Scientist: A lone tryptophan stands out in this site, on a helix beside a histidine-rich loop and a strand. The target is a putative pterin-4-alpha-carbinolamine dehydratase from Neisseriaceae, and the design is a 71-residue minibinder.

The target sequence is: MKLTELECRAGAPRLGAVELDDLLDALPEWALDGDAITREYRFADYYRTIAFVNALAWIAHQADHHPDLSVHYNRVVVRFGTHDAGGVTLNDLICAARCDALLEHAA

The binder starts as: DSDDDDDDDVYIHINLRELFEKAGGNAAEFFFELFKELLKLARKHGVDDDDEIEKFWMSNVKKYLRDLFAS

Co-folded model of the target and the binder:
């Protein structure tokens, strides 16, 4: 199952630990951090950083699912979690996969 | 004693949900608010050329948004 082929849905339930661990195999750069998943993206300069942040923001807008960001001059730490579900949902994984796919367009 | 590259550790925290809510759900206002946050980061890093940052943003990010927007 490819995560980028799935659609985010309102009310997605919190994933069980076994299912989450299996699905995270598809997202090797993402790590579980409490009730959320997180990844660091690195860029050559500030301009590429802001381009990525804006593209990511559009993904979040379209999915109606918004991460927390720590934006540095040349890197971004992205944190997806679903507060209403109390942890990581399929929506978090779908959005994470879509953010990873942006790297193929940054070239 | 100033050989540390701590400039890469200067950052801002952005809660995208809060920015979206502040913009009233309006996409144009949301990206404008995001742009203002990113300008704060540039200033924290000591970048004073706001016009150059704006030109870069307009030239490069428009392409990414257009491709994603696919209207």
């Amino acid at each position: 199952m490819k995560l980028t082929e799935l659609e985010c849905r309102a009310g997605a339930p919190r994933l069980g630990a076994v299912e989450l661990d299996d699905l995270l195999d598809a997202l090797p750069e993402w790590a579980l951090d409490g009730d959320a998943i997180t990844r660091e993206y690195r860029f050559a300069d500030y301009y590429r950083t802001i381009a990525f942040v804006n593209a990511l923001a559009w993904i979040a807008h379209q999915a109606d699912h918004h991460p927390d960001l720590s934006v540095h001059y040349n890197r971004v730490v992205v944190r997806f979690g679903t507060h209403d579900a109390g942890g990581v949902t399929l929506n978090d994984l779908i959005c994470a996969a879509r953010c990873d796919a942006l790297l193929e367009h940054a070239a | 004693d100033s050989d540390d590259d701590d400039d890469d550790d200067v950052y801002i925290h952005i809660n995208l949900r809060e920015l979206f809510e502040k913009a009233g759900g309006n996409a144009a206002e949301f990206f404008f608010e995001l742009f203002k946050e990113l300008l704060k980061l540039a200033r924290k890093h000591g970048v004073d050329d706001d016009d150059e940052i704006e030109k870069f943003w307009m030239s490069n990010v428009k392409k990414y948004l257009r491709d994603l927007f696919a209207s």

Colleague: All the structures and binding effects here come from assessing computer-modelled interfaces, and none is measured. Each step makes substitutions in the parent sequence, meaning the best binder so far.

Scientist: What happens with I14L and L38D?

Colleague: The pair is predicted to diminish binding. Binder Ile14 pairs its backbone with target Leu69 and touches Val71, while binder Leu38 rests against target Ile50 and Val53. The variant cannot be placed reliably. Burying a carboxylate in that nonpolar patch is a plausible cost, though I14L may contribute.

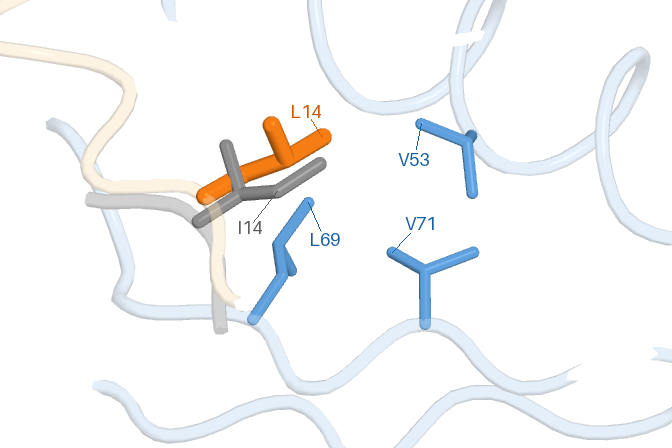
I14L is shown near target Val53, Leu69 and Val71, with the old side chain gray, the new one orange and target residues blue. The close-ups each come from a single predicted structure, whose polar contacts are dashed; a bond that most other predictions lack is treated as absent in the text.

Scientist: What about F31Y, L41Y and L68K?

Colleague: That variant is predicted to bind more weakly. In the parent sequence, Phe31 meets target Ala57 and Trp58, Leu41 meets target Tyr46, Val71 and His72, and Leu68 meets target Trp58 and Leu102. Added bulk or polarity may disturb these contacts, but no dependable complex emerges to show how.

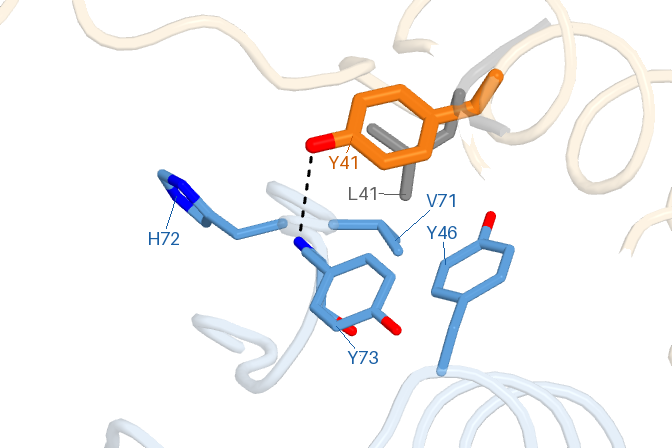
L41Y is shown with target Tyr46, Val71, His72 and Tyr73.

Scientist: And F30M alone?

Colleague: Predicted binding is about the same, so Phe30 stays. Its ring touches target Ala57, whereas methionine reaches target His61. Binder Phe31 also loses Ala57, but binder Phe20 picks it up, so the rearrangements may cancel out.

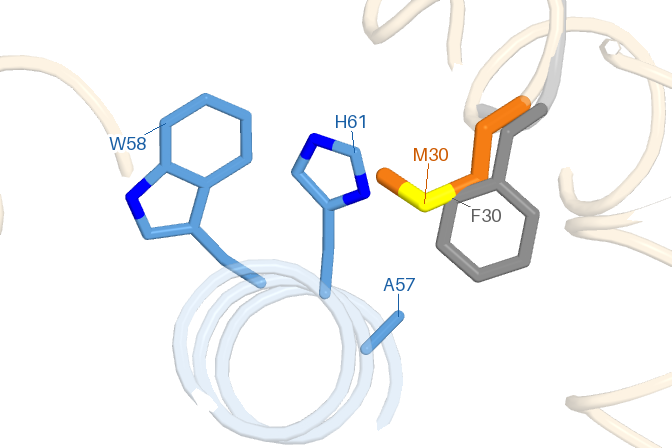
F30M appears beside target Ala57, Trp58 and His61.

Scientist: How does L41V fare?

Colleague: It is predicted to boost binding and enters the parent sequence. On the binder's second helix, valine keeps leucine's contact with target Tyr46 but, in this model, gives up Val71 and His72. Binder Leu38 now reaches target Val71, and binder His13 meets target Asp68. A shorter side chain may let its neighbours settle closer.

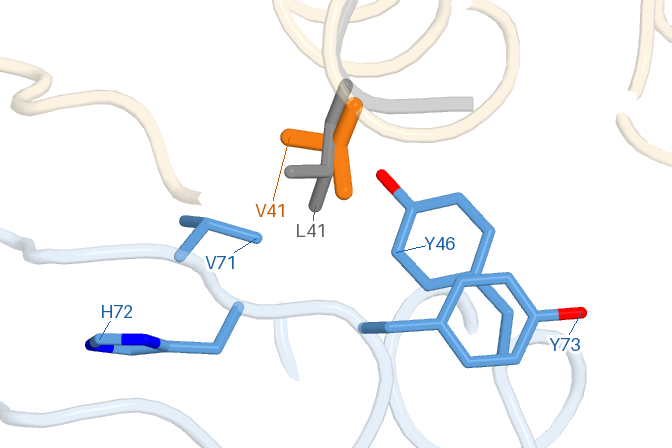
L41V is drawn among target Tyr46, Val71, His72 and Tyr73.

Scientist: What do D9G and N60D do?

Colleague: They leave predicted binding essentially unchanged and are not kept. Binder Asp9 has a hydrogen bond to target His72 and a salt bridge to Arg75, while binder Asn60 touches target Tyr47. Neither replacement holds a lasting contact, which suggests those interactions add little.

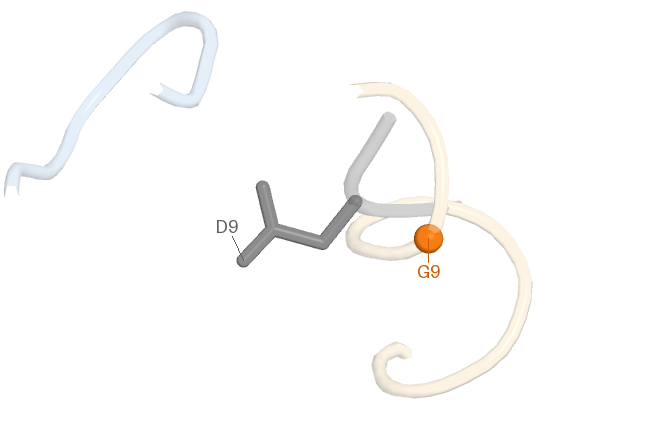
D9G is shown with the old binder laid onto the new pose and no target residue near enough to draw.

Scientist: The next step combines I12M, D50E and V61N. What follows?

Colleague: This design is predicted to bind far more tightly and becomes the parent sequence. On the binder's third helix, Val61 only leans against target Asn54, whereas Asn61 adds hydrogen bonds to both Asn54 and Trp58. Binder Met12 preserves the backbone pairing with target Val71, and position 50 has no persistent contact either way. Binder Asp49 also gains a hydrogen bond to target Tyr47. An amide facing polar partners is an appealing explanation, but no substitution is isolated.

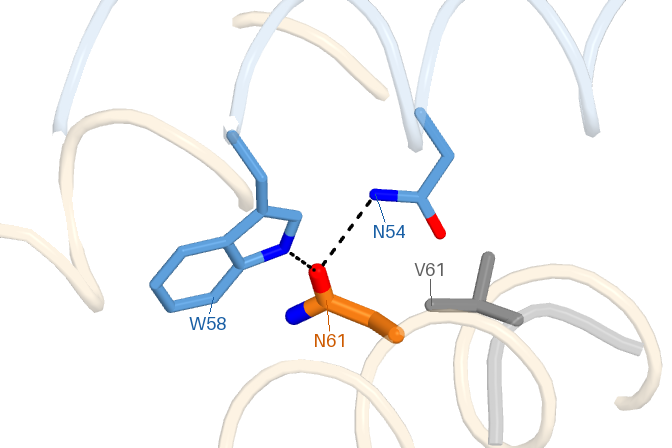
V61N is shown with target Asn54 and Trp58.

Scientist: What comes of I14L, N15Q and L16K?

Colleague: They are predicted to diminish binding greatly. Binder Ile14 runs along the target strand, Asn15 hydrogen-bonds to target Asp68, and binder Leu16 nestles among target Ala57, His66, Pro67 and Leu69. No trustworthy arrangement is found afterwards. Lysine's charge probably suits that largely nonpolar pocket poorly, although the other changes could also hurt.

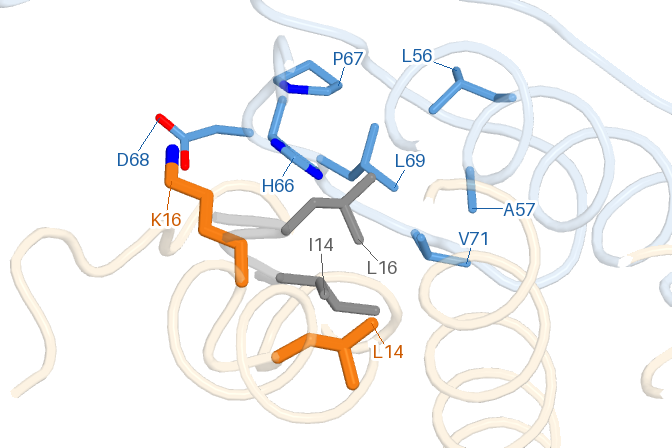
L16K and I14L are laid onto the earlier design's pose, near target Ala57, His66, Pro67, Asp68, Leu69 and Val71.

Scientist: And L16M by itself?

Colleague: The binder is predicted to bind far more weakly. Methionine retains leucine's contacts, including the backbone bond to target Pro67, and adds target Leu56. However, binder Phe20 leaves target His61, and binder Asn61 loses its backbone hydrogen bond with target Asn54. The longer chain may nudge the binder out of position, so being hydrophobic seems insufficient here.

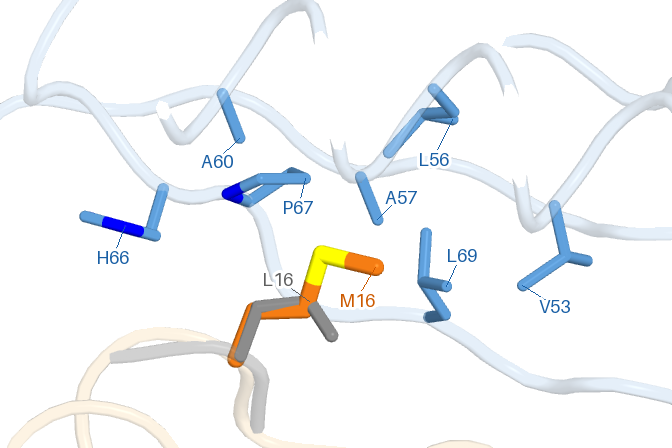
L16M appears among target Leu56, Ala57, His66, Pro67 and Leu69.

Scientist: How about D9S, L16Q and F31E?

Colleague: Together they are predicted to diminish binding sharply, and the bound geometry becomes uncertain. Binder Asp9 has no stable partner in this parent sequence, so suspicion falls on the others. Glutamine brings an amide into the pocket that binder Leu16 fills, and glutamate puts a charge where binder Phe31 covers target Ala57 and Trp58.

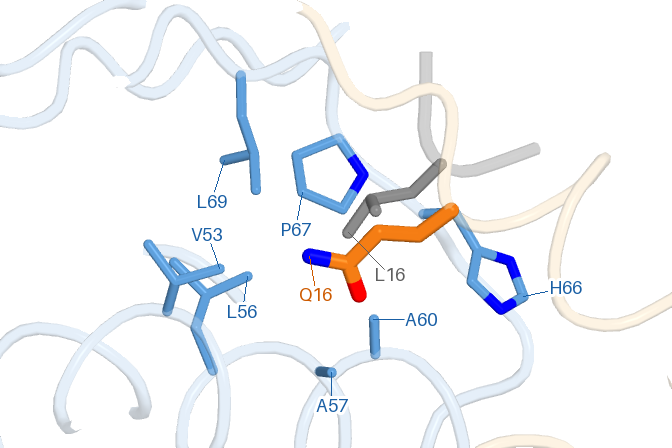
L16Q is drawn with target Val53, Ala57, His66, Pro67 and Leu69.

Scientist: What is the effect of I14V with F31L?

Colleague: This variant is predicted to bind much more weakly. Binder Ile14 lies against target Val71, and binder Phe31 against target Ala57 and Trp58. Both replacements are nonpolar but smaller and might leave gaps, though there is no reliable complex to confirm that.

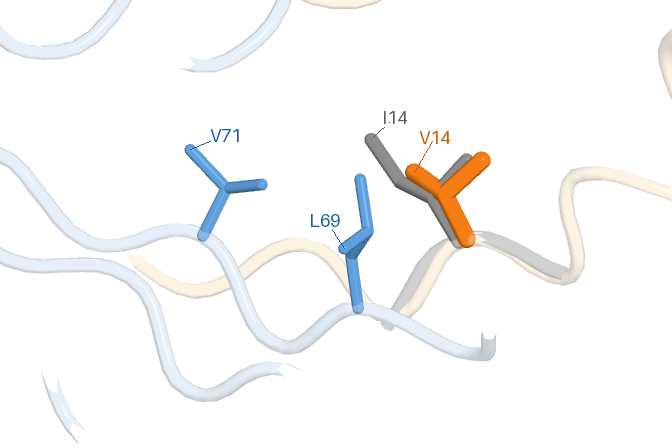
I14V is shown beside target Leu69 and Val71.

Scientist: Does L68Y change anything?

Colleague: Predicted binding holds about level, and the parent sequence keeps Leu68. That loop leucine touches target Trp58, while tyrosine only grazes target Gln62. This particular contact with the tryptophan therefore looks dispensable.

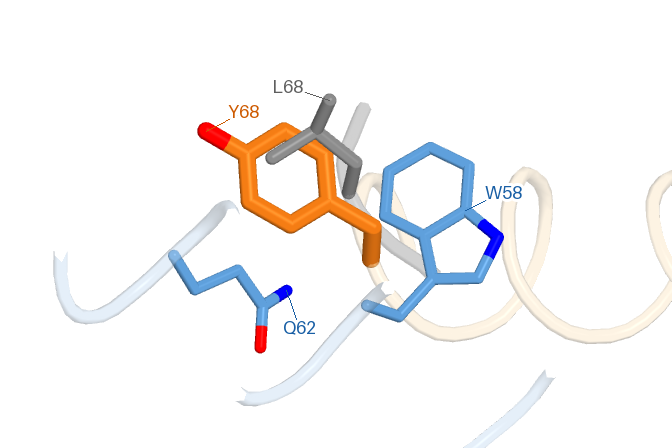
L68Y appears with target Trp58 and Gln62.

Scientist: What about L16H, R17Y and N61L?

Colleague: The combination is predicted to diminish binding severely. It puts a polar ring in place of binder Leu16, replaces the arginine lying against target His66, and removes the amide facing target Asn54 and Trp58. With no credible placement for the variant, any of these could be responsible.

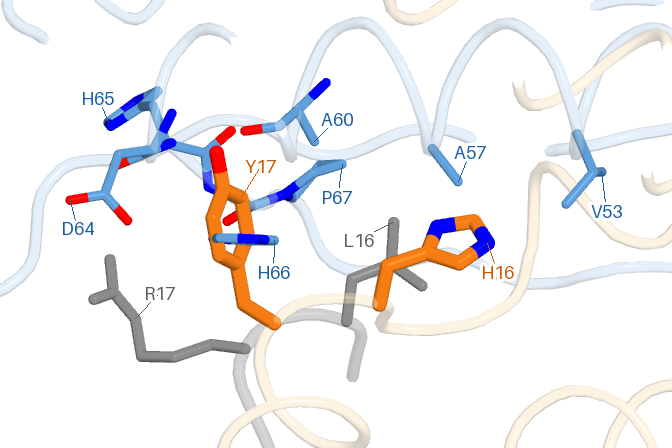
L16H and R17Y are laid onto the earlier design's pose, near target Ala57, Asp64, His65, His66 and Pro67.

Scientist: And V41L with F56L?

Colleague: That design is predicted to bind far more weakly, and its position on the target is unresolved. In the current parent sequence, Val41 touches target Tyr46, Val71 and His72, while Phe56 spans target Tyr47, Ile50 and Ala51. Restoring leucine at 41 reverses an earlier gain, and losing the broad ring at 56 may add to the cost.

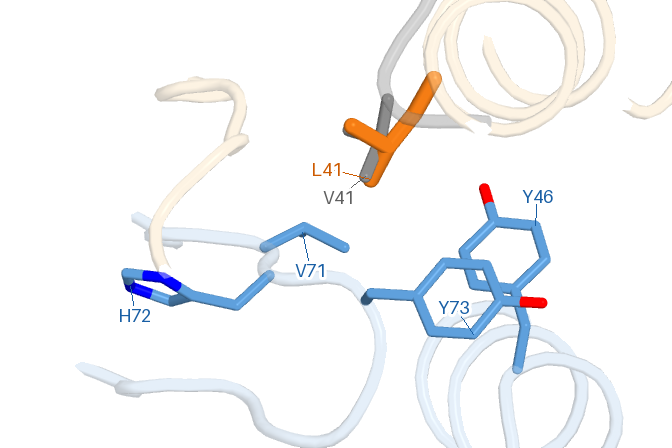
V41L is shown among target Tyr46, Val71, His72 and Tyr73.

Scientist: What does D49E do?

Colleague: It is predicted to diminish binding greatly. In this binder loop, glutamate still hydrogen-bonds to target Tyr47, as aspartate does. Elsewhere, binder Asn60 gains target Ala51, and binder Asn61 loses its backbone bond with target Asn54. The extra methylene might shift the third helix, but the contacts hardly explain so large an effect.

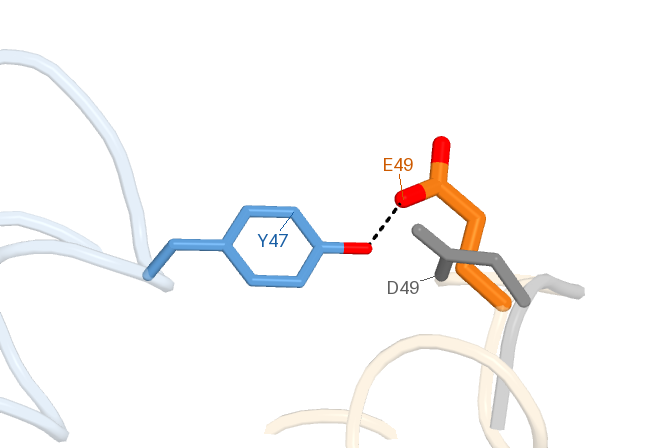
D49E is drawn next to target Tyr47.

Scientist: How do Y11I and V41M fare?

Colleague: With both, the binder is predicted to bind much more weakly. Binder Tyr11 and Val41 each contact target His72, and the variant has no well-defined bound arrangement. Methionine may crowd a spot that seems to prefer valine, but removing the tyrosine ring could matter too.

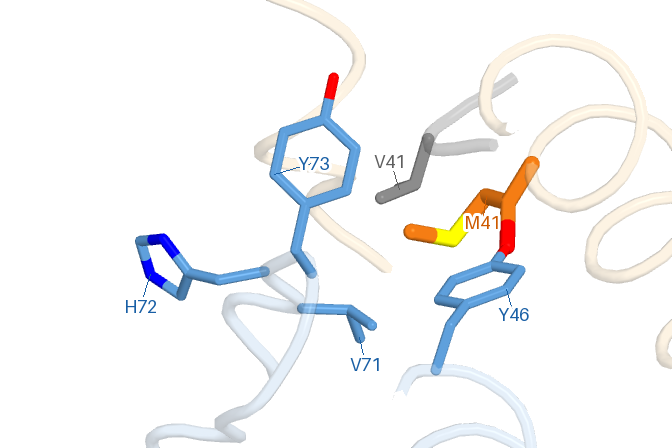
V41M appears with target Tyr46, Val71, His72 and Tyr73.

Scientist: What happens with F20D and A27P?

Colleague: They are predicted to boost binding, and both join the parent sequence. Binder Phe20 rests against target His61 and His66, whereas Asp20 keeps those contacts and hydrogen-bonds to both. Binder Pro27 sits against target His61, which alanine only brushes, and binder Phe30 reaches it too. Hydrogen bonds are lost from binder Asn15 to target Asp68 and from binder Asn61 to target Trp58. A better match to the histidines may outweigh these losses, though the two substitutions cannot be separated.

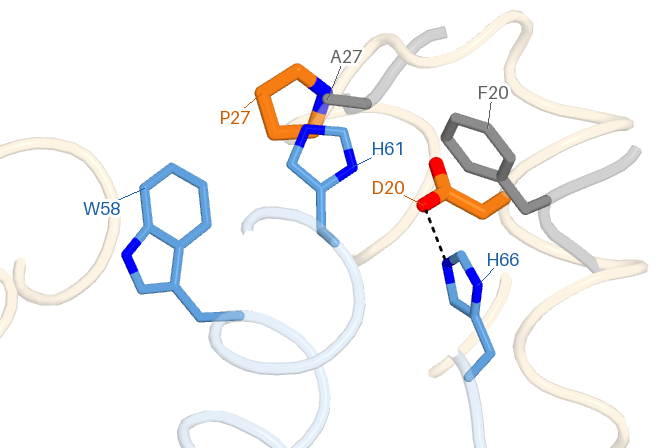
F20D and A27P are shown with target Trp58, His61 and His66.

Scientist: And I53L?

Colleague: It is predicted to diminish binding, so Ile53 stays. On the binder's third helix, both side chains touch target Tyr46 and Tyr47, and leucine adds Ile50. Yet binder Val41 loses target Val71, and binder Asn60 and Tyr64 lose interactions with target Asn54. Moving the side chain's branch point may change how the helices sit.

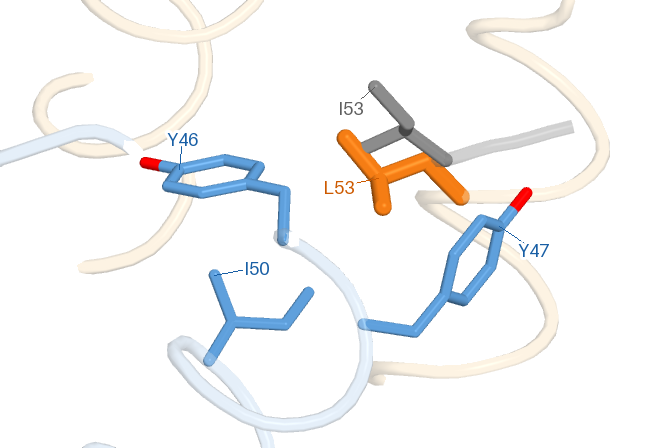
I53L is drawn beside target Tyr46, Tyr47 and Ile50.

Scientist: Which design comes out best overall?

Colleague: The one carrying I12M, F20D, A27P, L41V, D50E and V61N. It is predicted to bind far more tightly than the starting design, with a confidently modelled interface.

Its sequence is: DSDDDDDDDVYMHINLRELDEKAGGNPAEFFFELFKELLKVARKHGVDDEDEIEKFWMSNNKKYLRDLFAS

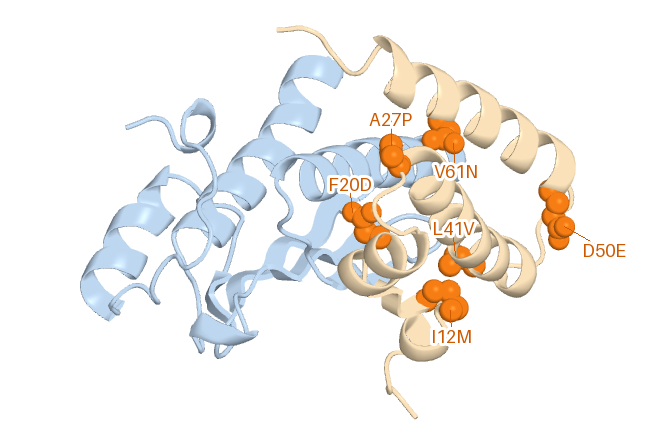
The whole final complex shows the target in pale blue and the binder in pale orange, with side chains that differ from the start as orange spheres.

Scientist: So what does this target want from a binder?

Colleague: The predictions favor a closely fitted nonpolar core with well-placed polar partners. Binder positions 12 and 14 pair their backbones with target Val71 and Leu69, and leucine at 16 fills the pocket by target Pro67. Binder Phe31, Leu38, Ile53 and Phe56 cover the target helix, and a compact valine suits position 41. Around that core, they favor aspartate at 49 for target Tyr47, asparagine at 61 for target Asn54, and aspartate at 20 with proline at 27 for the target histidines, although the choices at 20, 27 and 61 rest on combined substitutions.

They argue against polar or charged side chains at binder positions 16, 31 and 38, and against shrinking the rings at 31 and 56, again on evidence from combinations. Positions 9, 30 and 68 appear more forgiving. Avoid assuming that a similar residue is a safe one: L16M, D49E and I53L each preserve their local contacts, yet each is predicted to diminish binding.